# Nanobody variants against a Cellvibrionaceae DNA methyltransferase

The target was a DNA methyltransferase from Cellvibrionaceae.

Target sequence: MTLPSSLAPFSQRVITLLQSVPYGRVATYGAIAAAAGSPRAARQVVRLLHACSDKYQLPWHRIVNRDGEIVLSDEASRWRQARLLEAEGVSVDARGRVDLPRFGWQPPG

Starting nanobody (VHH), numbered sequentially along the chain: QLQLVESGGGLVQAGGSMRLSCAASRNIIDYIFGWHRQAPGKQRELVAKINGDKTLYADSVKGRFTISRDNTKNTVYLQMNSLKVEDTAVYYCAAFDIKTALDYWGQGTQVTVSS

Backbone model:
């Protein structure tokens, strides 16, 4: 998929990195931001996921916070993310946490 | 389309018991089920989940609530014992289809625990 040139270069790098998160693995918002060149820009990764996941078919369910937690604001979205991860063989506990040592993926760069 | 209908809610005194049922319109073997609840002014929260024989419970209900399923009746249950006023909520049944990655929600049943 070719990204439009009107997207900022950081956003293009984030989308490319998000698309590369492997099946059955998770990455953190911060790790994606750092690999895209702006380690303090985790909020921008969240914004891009909200704005662009449907448009670019991003694997948004594979992204968690630095503690491995599912942090979507509503329970239906948290339920769905946890079930999508479980379908990929990623265990999610009762508090919505993924074991990052076991399932974490570090983006290149 | 899977349809889910919750029943069994109502008024119960603290310390009492109640069983909720979630009747599904189809065979439930390939679904993961959860019970969720939403108390007034609170966010909806997961209470219990069942995937095959594996169960998972919120800390607030462990030892008091039991999720179970009867595949021959296409029904999932929540047995609620030692009820507390804090358990007062609308309880929702949710299902996730393992094959299609679609989820389904019931309309909820009210549980009111009086002191």
């Amino acid at each position: 998929m070719t990204l439009p040139s009107s997207l900022a270069p950081f956003s293009q790098r984030v989308i490319t990195l998000l698309q590369s998160v492997p099946y059955g693995r998770v990455a953190t918002y911060g790790a994606i931001a750092a690999a895209a060149g702006s380690p303090r820009a985790a909020r921008q990764v969240v914004r891009l996921l909200h704005a662009c996941s449907d448009k670019y078919q991003l694997p948004w369910h594979r992204i968690v916070n630095r503690d491995g937690e599912i942090v979507l604001s509503d329970e239906a979205s948290r339920w769905r993310q946890a079930r999508l991860l479980e379908a990929e063989g990623v265990s999610v506990d009762a508090r919505g946490r993924v074991d990052l040592p076991r399932f974490g993926w570090q983006p290149p760069g | 389309q899977l349809q889910l209908v919750e029943s069994g809610g109502g008024l119960v005194q603290a310390g009492g018991s109640m069983r909720l049922s979630c009747a599904a319109s189809r065979n439930i073997i390939d679904y993961i089920f959860g019970w969720h609840r939403q108390a007034p002014g609170k966010q909806r929260e997961l209470v219990a989940k069942i995937n095959g024989d594996k169960t998972l419970y919120a800390d607030s209900v462990k030892g008091r609530f039991t999720i179970s399923r009867d595949n021959t009746k296409n029904t999932v249950y929540l047995q609620m014992n030692s009820l507390k006023v804090e358990d007062t909520a609308v309880y929702y049944c949710a299902a996730f289809d393992i094959k299609t990655a679609l989820d389904y929600w019931g309309q909820g049943t009210q549980v009111t625990v009086s002191s």

All structures and binding outcomes described here were computed predictions, and none was measured experimentally.

## I98L

Changing I98 to leucine in the binder's CDR3 gave a predicted gain over the starting design. Isoleucine had made no consistent contact with the target, whereas L98 rested against the target's helical A87. The two side chains are equal in size, but leucine branches farther from the backbone, which may have brought it within reach of the alanine methyl group. This mutant became the reference.

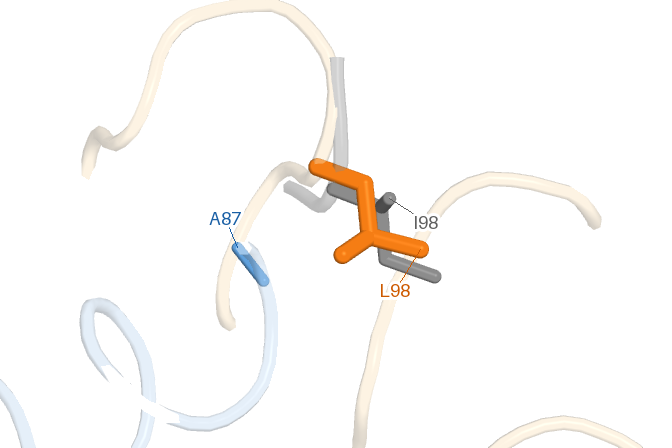
I98L beside target A87, with the old side chain in gray, the new one in orange and the target residue in blue. These views use one predicted model apiece and draw its polar contacts as dashes; only those that persist from model to model count as bonds in the text.

## L102E

The CDR3 change L102E produced a predicted gain. Both leucine and glutamate only grazed target R80, while elsewhere binder N51 gained packing against target E86. A negative charge near the arginine may have been favorable, although no salt bridge appeared and the contacts left the cause uncertain. The reference now carried I98L and L102E.

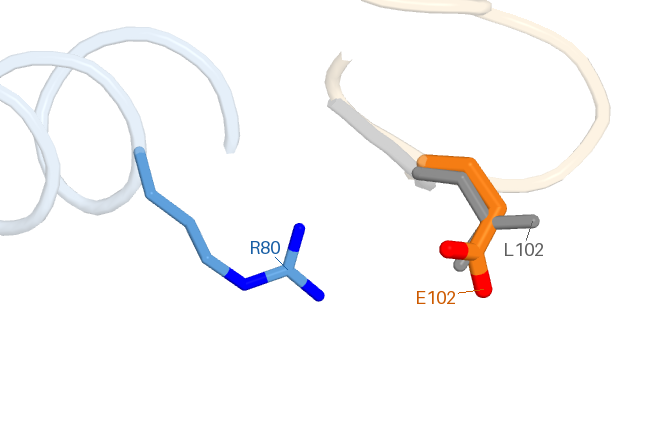
L102E shown with target R80.

## K49E and L56Y

Together, the CDR2 changes K49E and L56Y caused a large predicted loss. In the reference, K49 had lain against target R83 and E86 and formed a salt bridge with the latter, while L56 had contacted target loop residues D93 and A94. The mutant could not be placed reliably on the target. Reversing the charge opposite E86 was a plausible cause, but the effects of the two changes were not separated, and neither was kept.

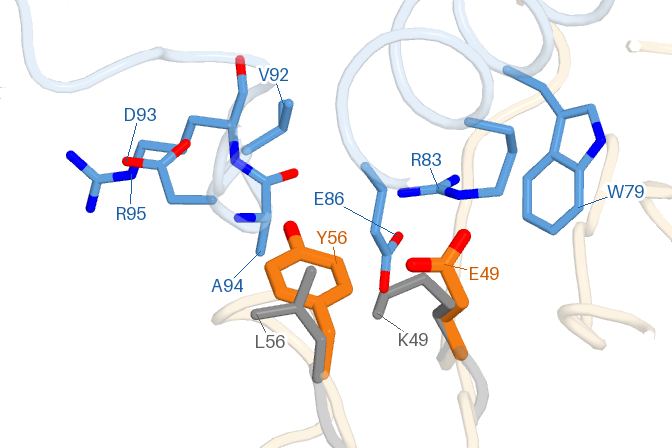
K49E and L56Y laid onto the reference pose, with target residues including R83, E86, D93 and A94.

## A58I

A58I, in CDR2, left predicted binding essentially unchanged. The larger side chain remained at the fringe of target A94, as alanine had, and binder N51 lost its packing against target E86. The added hydrophobic bulk apparently found little to cover, and the reference was retained.

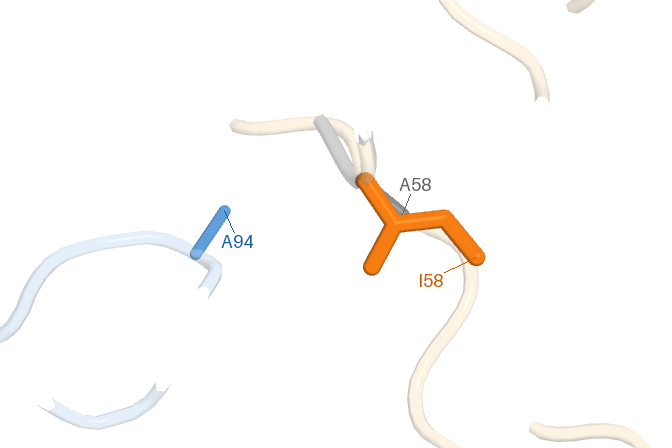
A58I shown with target A94.

## A58I and A101H

Combining A58I with the CDR3 change A101H yielded a predicted gain. I58 again only skimmed target A94. H101 preserved alanine's backbone hydrogen bond to target R80 and added packing against target L84 and A87. Because A58I alone had been neutral, the gain probably came from the histidine ring covering a nonpolar patch that alanine was too short to reach. Both changes entered the reference.

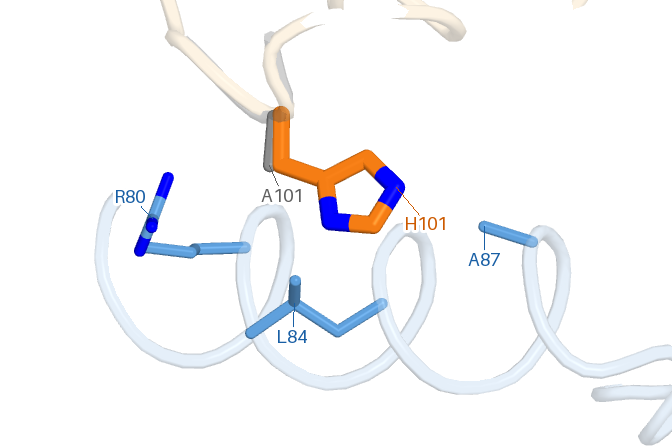
A101H shown with target R80, L84 and A87.

## A95F

A predicted loss followed the CDR3 change A95F. Phenylalanine, like alanine, made only marginal contact with target W79, so the contacts did not explain the result. The ring may have been hard to accommodate within the nanobody itself. The reference kept A95.

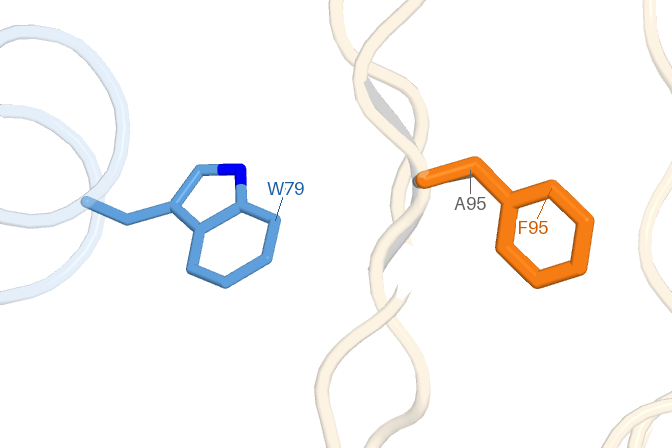
A95F shown with target W79.

## F96W

Replacing F96 of CDR3 with tryptophan led to a large predicted loss. Phenylalanine had nestled against target W79, R83 and L84. Tryptophan retained these partners and reached target R80, and binder W105 gained contact with target E75. However, binder I32 no longer packed against target E86, binder K49 lost its packing with target R83, and the hydrogen bond from binder N51 to E86 disappeared. The bulkier ring may have displaced these neighbors, and the change was discarded.

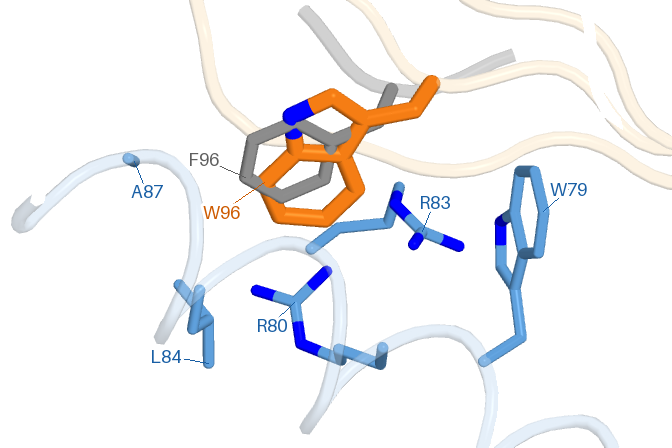
F96W among target W79, R80, R83, L84 and A87.

## K49E and A94I

The mutant pairing K49E in CDR2 with A94I in CDR3 showed a large predicted loss. Binder K49 had lain along target W79 and R83 and paired with target E86, and binder A94 had sat against W79. No dependable binding pose emerged for the mutant. Repulsion from E86, crowding at W79 or both could have been responsible. K49E had now appeared in two large losses, though never alone. The reference was unchanged.

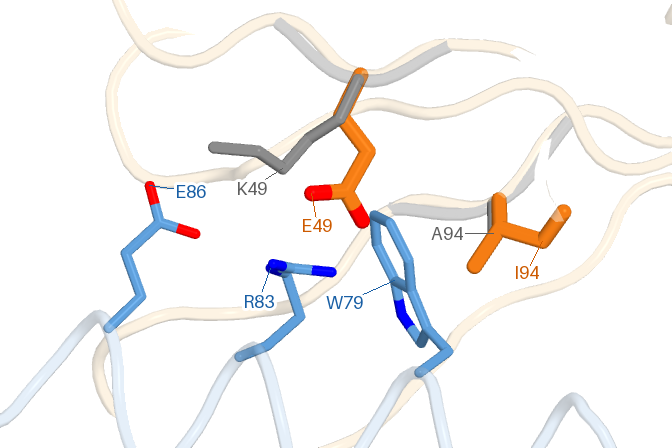
K49E and A94I laid onto the reference pose, with target W79, R83 and E86.

## L56D

The CDR2 change L56D was about neutral for predicted binding. Leucine had rested on target A94. Aspartate contacted both target D93 and A94 and hydrogen-bonded to the A94 backbone, but brought its negative charge close to that of D93. Binder L46 also gained packing with target A94, and binder K49 a hydrogen bond to the backbone of target V92. In exchange, K49 lost its packing with target R83, and binder N51 its hydrogen bond to target E86. These effects seemed to cancel, and L56 was retained.

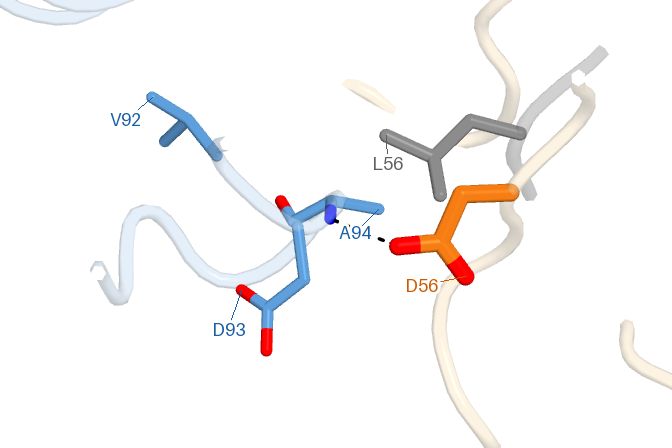
L56D beside target V92, D93 and A94.

## I58W and F96K

Introducing I58W in CDR2 and F96K in CDR3 resulted in a large predicted loss. I58 had scarcely reached target A94, whereas F96 had been seated against target W79, R83 and L84. The mutant's position on the target was too uncertain to assign contacts. Lysine removed an aromatic ring and would have put a positive charge near R83, a likely penalty, although a contribution from W58 could not be excluded. Neither change was carried forward.

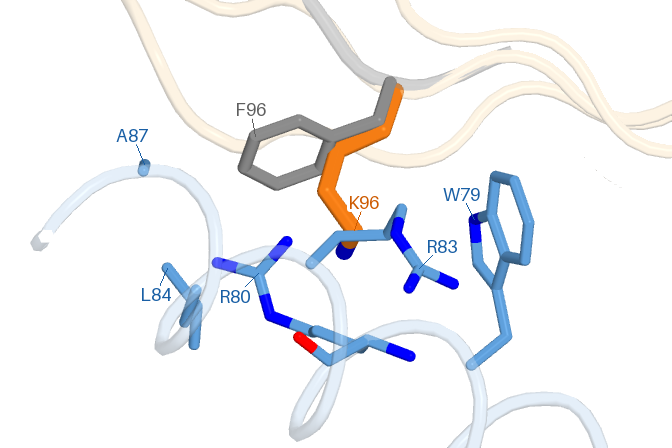
F96K laid onto the reference pose, with target W79, R80, R83, L84 and A87.

## F96Y

With F96Y in CDR3, the predicted loss was large. Tyrosine maintained packing against target W79 and R83 but lost contact with target L84. Since it differs from phenylalanine only by a hydroxyl group, the site appeared intolerant of extra size or polarity, consistent with the tryptophan and lysine mutants. F96 stayed in the reference.

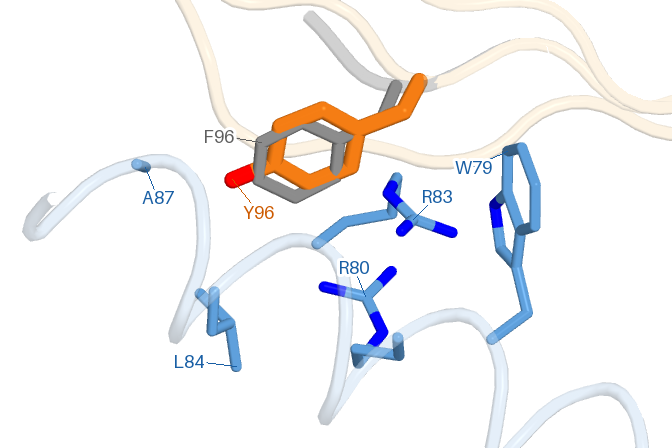
F96Y among target W79, R80, R83, L84 and A87.

## H101W

Exchanging H101 of CDR3 for tryptophan brought a predicted loss. The backbone hydrogen bond to target R80 and the packing against target L84 and A87 all persisted, so the contacts offered no clear explanation. The fused ring system may have been too bulky to fit this patch as well as histidine did. The change was not adopted.

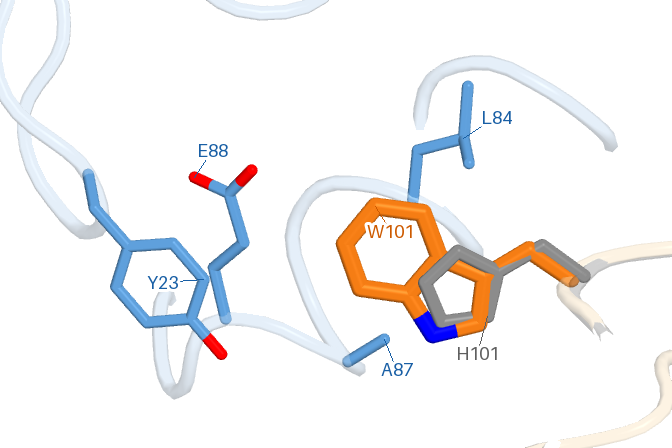
H101W shown with target Y23, L84, A87 and E88.

## L56I and D103N

A large predicted loss accompanied L56I in CDR2 combined with D103N in CDR3. Isoleucine contacted target A94 just as leucine had. N103 kept aspartate's hydrogen bond to target W79 and its packing against target R80, but the neutral amide could not maintain the salt bridge to R80. The backbone hydrogen bond from binder H101 to R80 also vanished. This suggested a weakened hold on the arginine, though neither change was tested alone. The reference stood.

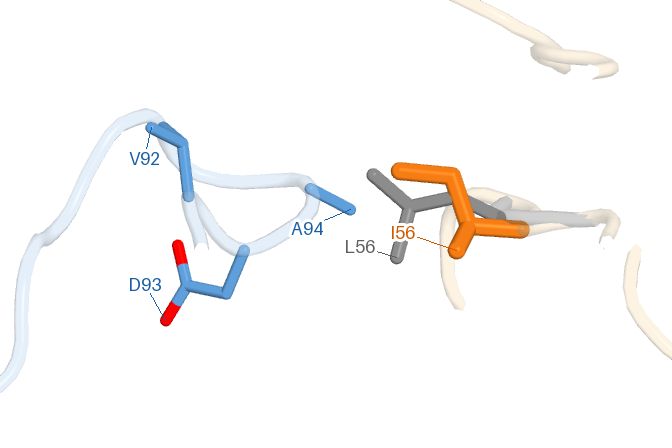
L56I beside target V92, D93 and A94.

## H101Y

The CDR3 mutant H101Y showed neither a clear predicted gain nor a loss. Tyrosine reproduced histidine's backbone hydrogen bond to target R80 and its packing against target L84 and A87. A single aromatic ring therefore seemed to suit this patch, offering more reach than alanine without the bulk of tryptophan. Histidine remained in the reference.

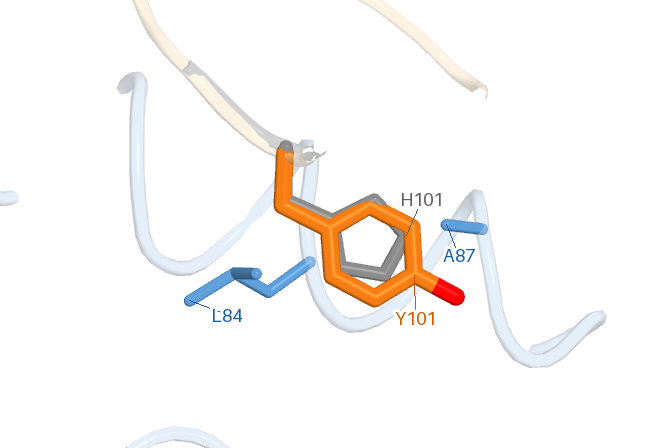
H101Y shown with target L84 and A87.

## A94R

Changing the binder's A94, in CDR3, to arginine caused a large predicted loss. The alanine methyl group had lain directly against target W79, and with arginine no reliable complex was obtained. A long, charged side chain probably lacked room there and may also have been repelled by target R80 and R83. Limited space would also fit the earlier mutant containing A94I. Alanine was kept.

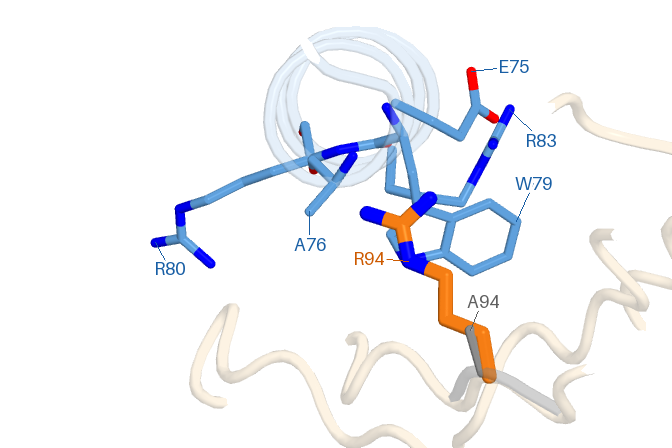
A94R laid onto the reference pose, with target E75, A76, W79, R80 and R83.

## D103F

D103F, in CDR3, gave a large predicted loss. Aspartate's salt bridge to target R80 and hydrogen bond to target W79 were replaced by packing against target E75, A76 and W79, and the nanobody shifted on the target. Binder I32 moved from target R83 and E86 to W79, and binder R44 lost its packing with E75. Binder E45 formed a salt bridge with target R95, and binder L46 reached target A94. These new contacts apparently did not compensate for the lost polar anchor, and D103 was retained.

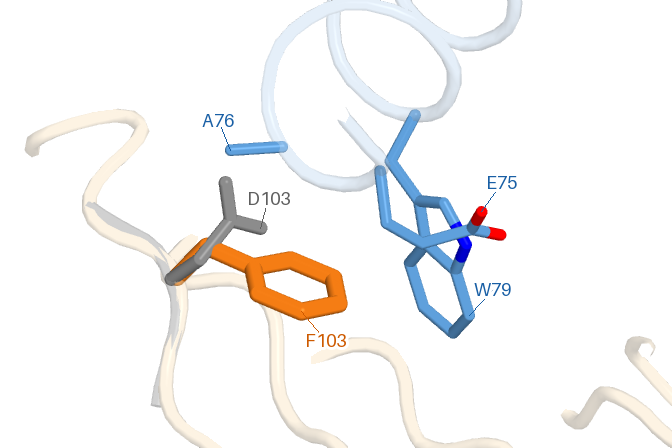
D103F with target E75, A76 and W79, with the reference binder laid onto the mutant's pose.

## Final design: A58I, I98L, A101H and L102E

The best design of the series carried A58I, I98L, A101H and L102E. It showed a large predicted gain over the starting nanobody, and its interface was modelled with confidence.

Final sequence: QLQLVESGGGLVQAGGSMRLSCAASRNIIDYIFGWHRQAPGKQRELVAKINGDKTLYIDSVKGRFTISRDNTKNTVYLQMNSLKVEDTAVYYCAAFDLKTHEDYWGQGTQVTVSS

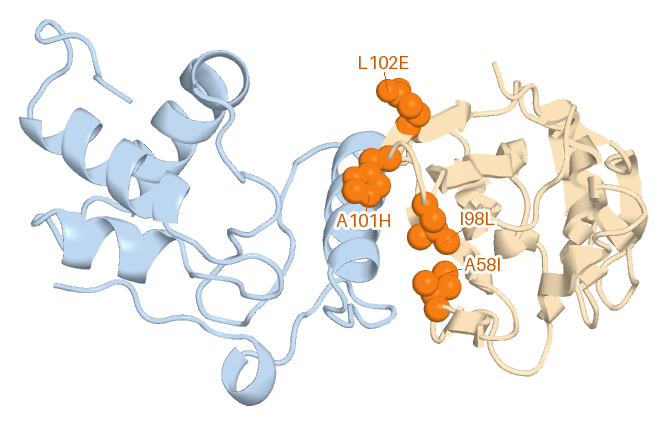
The whole final complex, with the target in pale blue, the binder in pale orange and the side chains that differ from the start as orange spheres.

## What the predictions favored

The modelled interface centered on the target's helical surface from E75 to A87. The predictions favored a small side chain at binder position 94 against target W79, and phenylalanine at 96 against target W79, R83 and L84. Complementary charges flanked this core, with binder D103 paired to target R80 and binder K49 to target E86, although the evidence for K49 came only from double mutants. Binder framework residues H36, L46 and W105 also lined W79, and binder D59 paired with target R95, but these were not varied.

At the edges, the predictions favored leucine at binder position 98 beside target A87, histidine or tyrosine at 101 over target L84 and A87, and glutamate at 102 near target R80. Binder positions facing the target loop were more permissive, with 56 accepting aspartate and 58 either alanine or isoleucine.

The predictions argued against bulky residues at binder positions 94 and 95, larger or more polar replacements for F96, tryptophan at 101, and designs that gave up the salt bridge at either 49 or 103.